# Fitting a nanobody to a Snodgrassella YopX domain protein

This site on the YopX protein domain-containing protein from Snodgrassella mixes aromatic rings with acidic side chains. A nanobody must cover the rings without stranding charges or backbone groups away from water. All structures and binding effects here are computed, not measured.

Target sequence: MKKIEDVGLGDIKILEYGNDISFELTSVYNNGEIIGEIICKNVKYISIKNDDFDAGDGFQGSYIPIIIVQNLDNILADEQFIYFSNHSTDKIKGYMMTFGEFSIQCKVICLDIIFNISEKFKDIIIDE

Starting nanobody: EVQLVESGGGLVKPGGSLRLSCAASGFTVSEFLMAWFRQAPGKEREFVSAIRASGGTRYADSVKGRFTISRDNAKNSLYLQMNSLRAEDTAVYYCAALDRRSRKGGFQYWGQGTLVTVSS

The predicted pose of the binder on its target:
């Protein structure tokens, strides 16, 4: 399990014809300096909810207290795949990424995750 | 009402030490992202150090190994121990707080600042 704490959300990009999604991370300390990005590869599920009805900024600049990345022994065990998992004995390893509580909330299920974090900010990733 | 009050600034010789304090009221320091920033004359304010609600710490490269951030939850206070001070550490030092429930990616609450002068 990996954690990233106290970051801003930059651009979200759809890559590889929709198979991959990139999440740009920004520093809350250095006036929005780009830390790097998280790339979720072979995305099988994503939900994004923006609870901010007062601002027109979209997702950019949103504060994220914590990002959690978990290894999944079988992504089909997730409730998003309940119909398929009830009709299959396959196990597919992957990852779940979740973040947000109060402004933007996101859940991703994918087959691989790449952390492209600049050298200056490498200590931001906490392995547990 | 949120308030942050810094103290402990002063004049110190190069190589000396100084301890800054920040008394917080109106919120619990252990629930916020707490940080120190500094601003030298004619320069933009820059990040110095932070302590997360979880207790994890972060330092600007220019102060790593010389400065230590800490907090005392019982006294609701934030501290910055500054060792091996250099002339380039001369600045007004600010205590800042970010409410982790904030939608903004920046610090909302700031103290008045305390002046640190490192000079022979």

Numbering is sequential along each chain, with no antibody scheme. Each variant is compared with the parent sequence, the best design so far.

## 1. F107→Y

Binder F107, in CDR3, rests against target Y29. Does F107→Y make a better binder, a worse one, or an equivalent?

Prediction: A far worse binder. No reliable bound arrangement emerges. Tyrosine adds only a hydroxyl, which may lack room or a hydrogen-bond partner here.

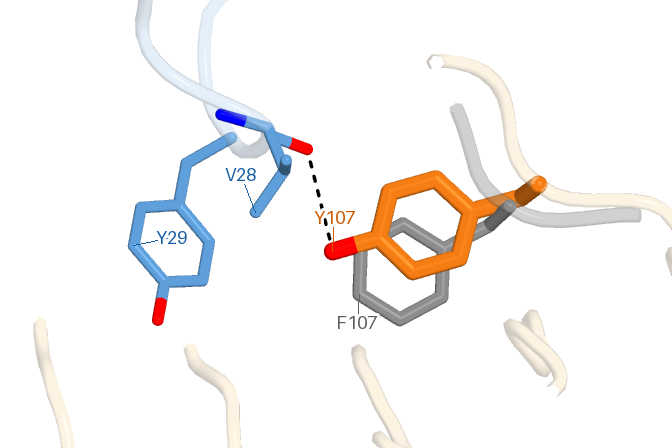
F107→Y beside target V28 and Y29, with the old side chain gray, the new one orange and target residues blue. The close-ups each come from a single predicted structure, whose polar contacts are dashed; some don't hold up in repeat predictions, and the text doesn't count them.

## 2. L98→V

Binder L98, in CDR3, contacts target Y63. Is complex formation favoured or disfavoured by L98→V?

Prediction: Disfavoured. The variant's placement is uncertain, but the shorter valine plausibly falls short of the ring.

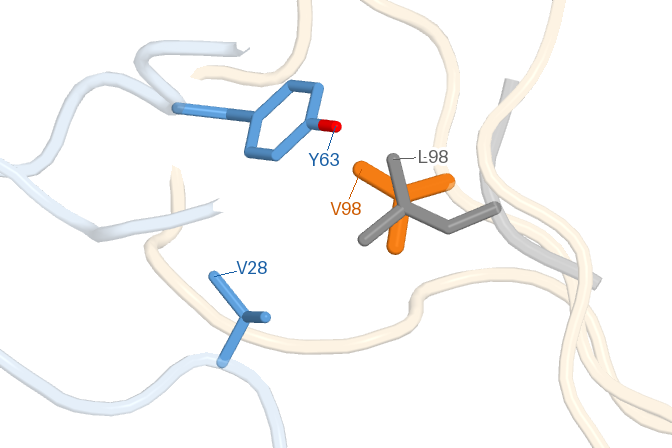
L98→V with target V28 and Y63.

## 3. L33→Y

Binder L33, in CDR1, lies against target D6 and Y29. Does L33→Y raise binding?

Prediction: It doesn't; it lowers it sharply. No convincing complex forms, perhaps because tyrosine is too bulky for the space leucine fills.

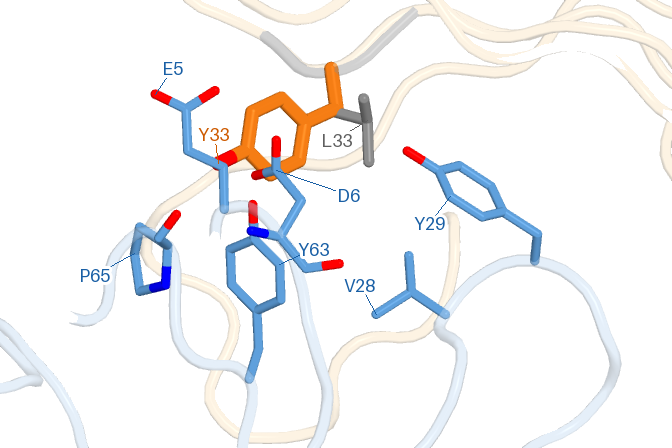
L33→Y overlaid on the parent's pose, with target E5, D6, V28, Y29, Y63 and P65.

## 4. A50→L and L98→N

Binder A50, in CDR2, touches target Y29, while binder L98 meets target Y63. Evaluate A50→L with L98→N: better binder, worse binder, or equivalent?

Prediction: Worse binder. The new contacts are unresolved. Polar asparagine probably covers an aromatic ring poorly, although either replacement could be responsible.

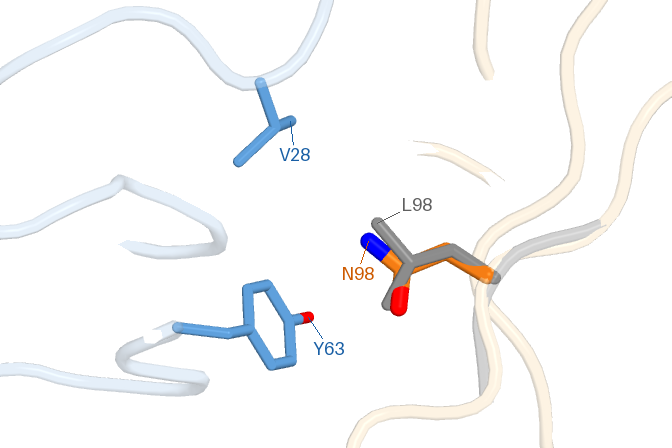
L98→N overlaid on the parent's pose, with target V28 and Y63.

## 5. S102→F

Binder S102, in CDR3, only grazes target Y63. Is complex formation favoured or disfavoured by S102→F?

Prediction: Disfavoured. The variant has no dependable docking geometry, and serine's faint contact does not explain the loss. A large side chain may disturb the loop's shape.

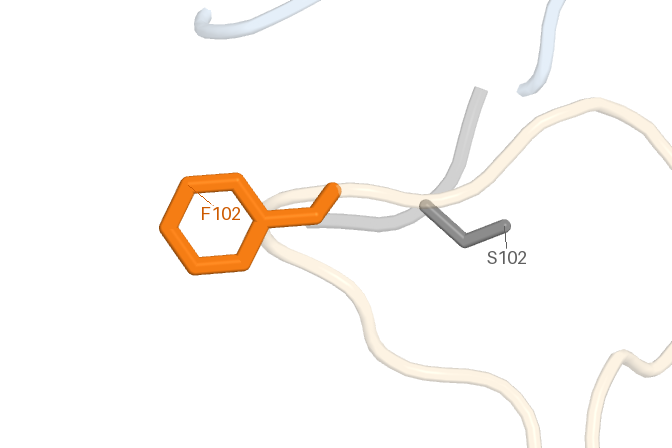
S102→F, with no target residue near enough to draw.

## 6. R101→M and F107→G

In CDR3, binder R101 leans on target F102, and binder F107 on target Y29. Does R101→M with F107→G raise binding?

Prediction: It doesn't; it lowers it greatly. The binding mode is undetermined. Glycine removes an entire ring and loosens the backbone, a likely cost, but methionine's share cannot be separated.

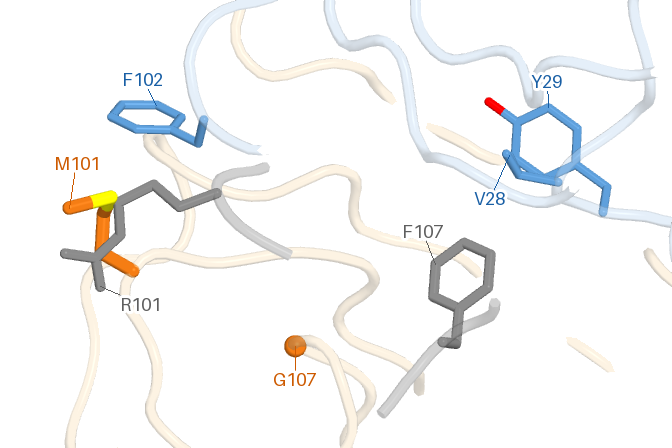
R101→M and F107→G overlaid on the parent's pose, with target V28, Y29 and F102.

## 7. A50→Y and L98→V

Binder A50 and L98 contact target Y29 and Y63, respectively. Evaluate A50→Y with L98→V: better binder, worse binder, or equivalent?

Prediction: A far worse binder. No trustworthy structure results. L98→V alone costs less, so tyrosine appears to add a penalty, possibly by crowding target Y29.

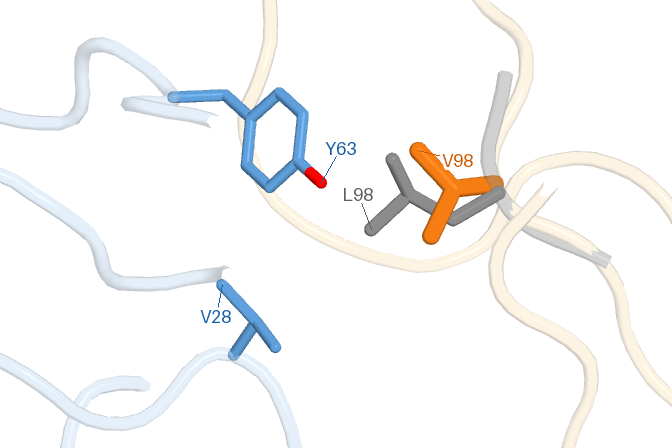
L98→V overlaid on the parent's pose, with target V28 and Y63.

## 8. S54→K

Binder S54, in CDR2, brushes target E5. Is complex formation favoured or disfavoured by S54→K?

Prediction: Disfavoured. The variant cannot be placed reliably, leaving the cause open. Lysine near glutamate might seem attractive, but a salt bridge needs suitable geometry as well as opposite charges.

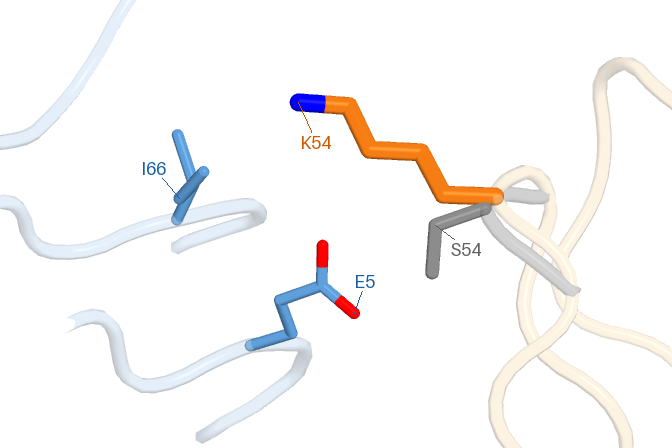
S54→K overlaid on the parent's pose, with target E5 and I66.

## 9. K104→F

Binder K104, in CDR3, makes glancing contact with target G61 and Y63. Does K104→F raise binding?

Prediction: It doesn't; binding is about flat. Phenylalanine only skims target Q60, G61 and Y63, probably burying little surface. Among other shifts, binder S102 gains a backbone hydrogen bond with target Y63, while binder R58 loses its salt bridge to target D123.

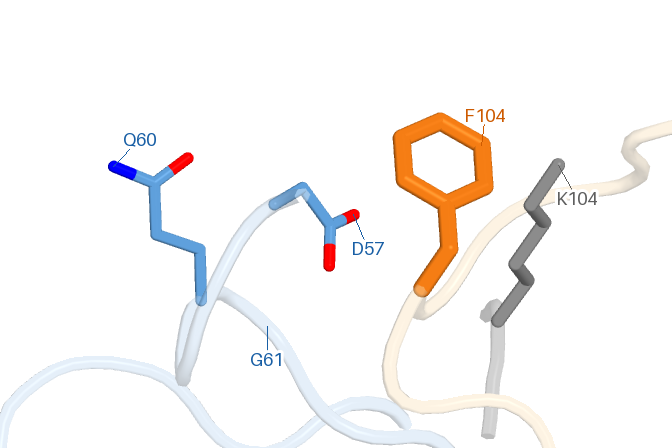
K104→F with target D57, Q60 and G61.

## 10. R58→S and K104→H

Binder R58, in CDR2, contacts target Y29 and pairs with target D123; binder K104 skirts target G61 and Y63. Evaluate R58→S with K104→H: better binder, worse binder, or equivalent?

Prediction: Roughly equivalent. Serine just reaches target D6, and histidine target G61, suggesting that neither positive charge is essential. The starting nanobody remains the parent sequence.

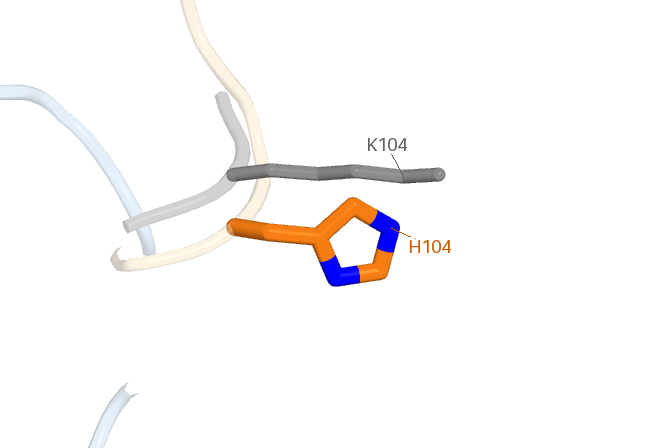
K104→H, with the old binder overlaid on the new pose and no target residue near enough to draw.

## 11. G105→A

Binder G105, in CDR3, hydrogen-bonds backbone to backbone with target G61. Is complex formation favoured or disfavoured by G105→A?

Prediction: Favoured. Alanine keeps that bond and adds packing against target Y63. Its methyl group likely fills a small gap and may also steady the loop. G105→A enters the parent sequence.

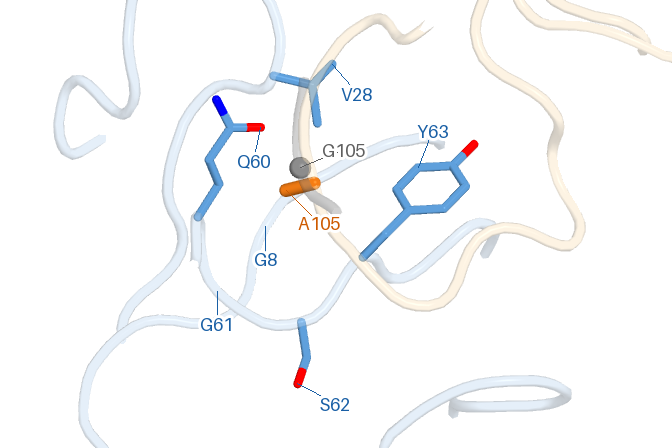
G105→A with target G8, V28, Q60, G61, S62 and Y63.

## 12. G106→Q

Binder G106, in CDR3, has only marginal contact with target Q60. Does G106→Q raise binding?

Prediction: It does. Glutamine's contact with target Q60 is still marginal, so contacts do not explain the gain; reduced backbone flexibility is one possibility. G106→Q is carried forward.

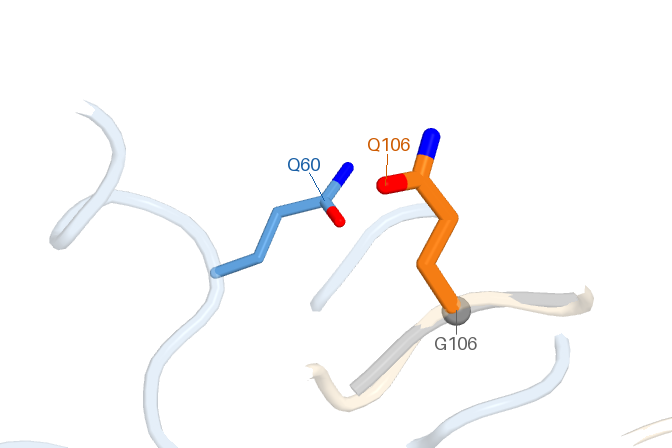
G106→Q with target Q60.

## 13. A50→I and T57→N

In CDR2, binder A50 sits against target Y29, and binder T57 grazes target D123. Evaluate A50→I with T57→N: better binder, worse binder, or equivalent?

Prediction: About equivalent. Isoleucine still contacts target Y29, while asparagine finds no lasting partner. Binder R58 gains a hydrogen bond to that tyrosine, but binder L33 loses its packing there, so gains and losses may cancel. Neither replacement is kept.

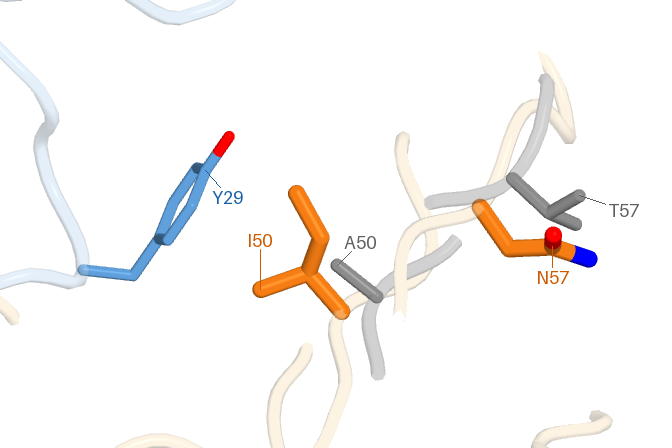
A50→I and T57→N with target Y29.

## 14. T57→Y and R58→V

Binder T57 lightly touches target D123. In the current parent sequence, binder R58 lies against target Y29 and F121, hydrogen-bonds to the target K120 backbone, and forms a salt bridge with target D123. Is complex formation favoured or disfavoured by T57→Y with R58→V?

Prediction: Favoured. Valine retains only the packing with target Y29, and the new tyrosine has no persistent target contact. Binder R52 shifts its salt bridge from target E5 to D6 and hydrogen-bonds to the E5 backbone. Compact nonpolar packing or a resettled CDR2 may help, but neither replacement can be credited alone. Both enter the parent sequence.

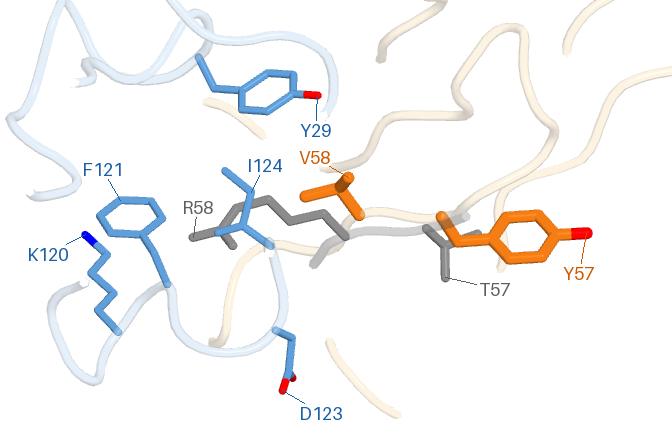
T57→Y and R58→V with target Y29, K120, F121, D123 and I124.

## 15. R100→V and Q106→Y

In CDR3, binder R100 rests on target P65, and binder Q106 brushes target Q60. Does R100→V with Q106→Y raise binding?

Prediction: It doesn't; it lowers it. Valine contacts target Y63 instead of P65, and tyrosine makes no steady contact. Binder R52 and S54 lose hydrogen bonds to target E5, although R52 regains its salt bridge there. The cost may come from losing arginine's reach, glutamine's benefit, or both. The parent sequence stands.

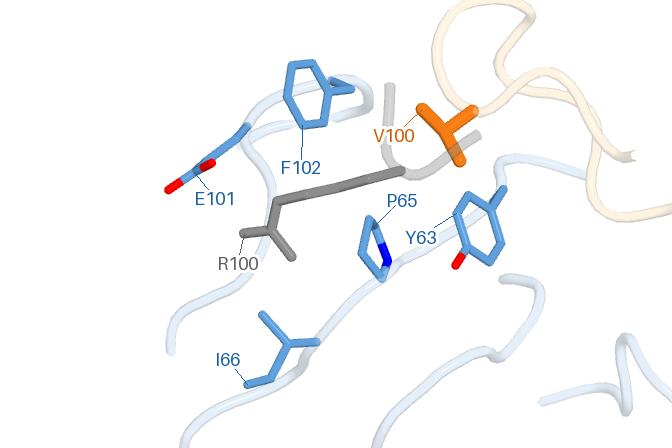
R100→V with target Y63, P65, I66, E101 and F102.

## What this target wants

The best design carries T57→Y, R58→V, G105→A and G106→Q. It is predicted to bind far better than the start, with a confidently modelled interface.

Final sequence: EVQLVESGGGLVKPGGSLRLSCAASGFTVSEFLMAWFRQAPGKEREFVSAIRASGGYVYADSVKGRFTISRDNAKNSLYLQMNSLRAEDTAVYYCAALDRRSRKAQFQYWGQGTLVTVSS

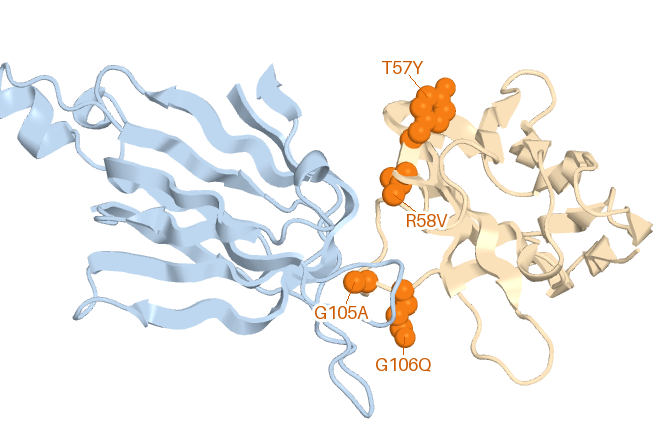
The final complex, with the target pale blue, the binder pale orange and side chains that differ from the start as orange spheres.

The predictions favour a closely fitted nonpolar enclosure for target Y29, built from binder L33, A50, V58 and F107 and framework F37 and F47. At target Y63, they favour leucine at binder position 98 and alanine at 105, with CDR3 backbone hydrogen bonds to target G61 and Y63.

Around this core, the modelled binder meets target E5 and D6 with positively charged R52, aided at E5 by small, polar S54. Binder arginines 100, 101 and 103 lie against target P65, F102 and D52, respectively. Glutamine is preferred to glycine at binder position 106, and the Y57 and V58 pair to the original residues, while position 104 appears tolerant.

The predictions argue against tyrosine at binder positions 33, 107 and probably 50, a shorter side chain at 98, phenylalanine at 102 and lysine at 54. They favour close fit around the target's tyrosines over simply adding bulk or positive charge.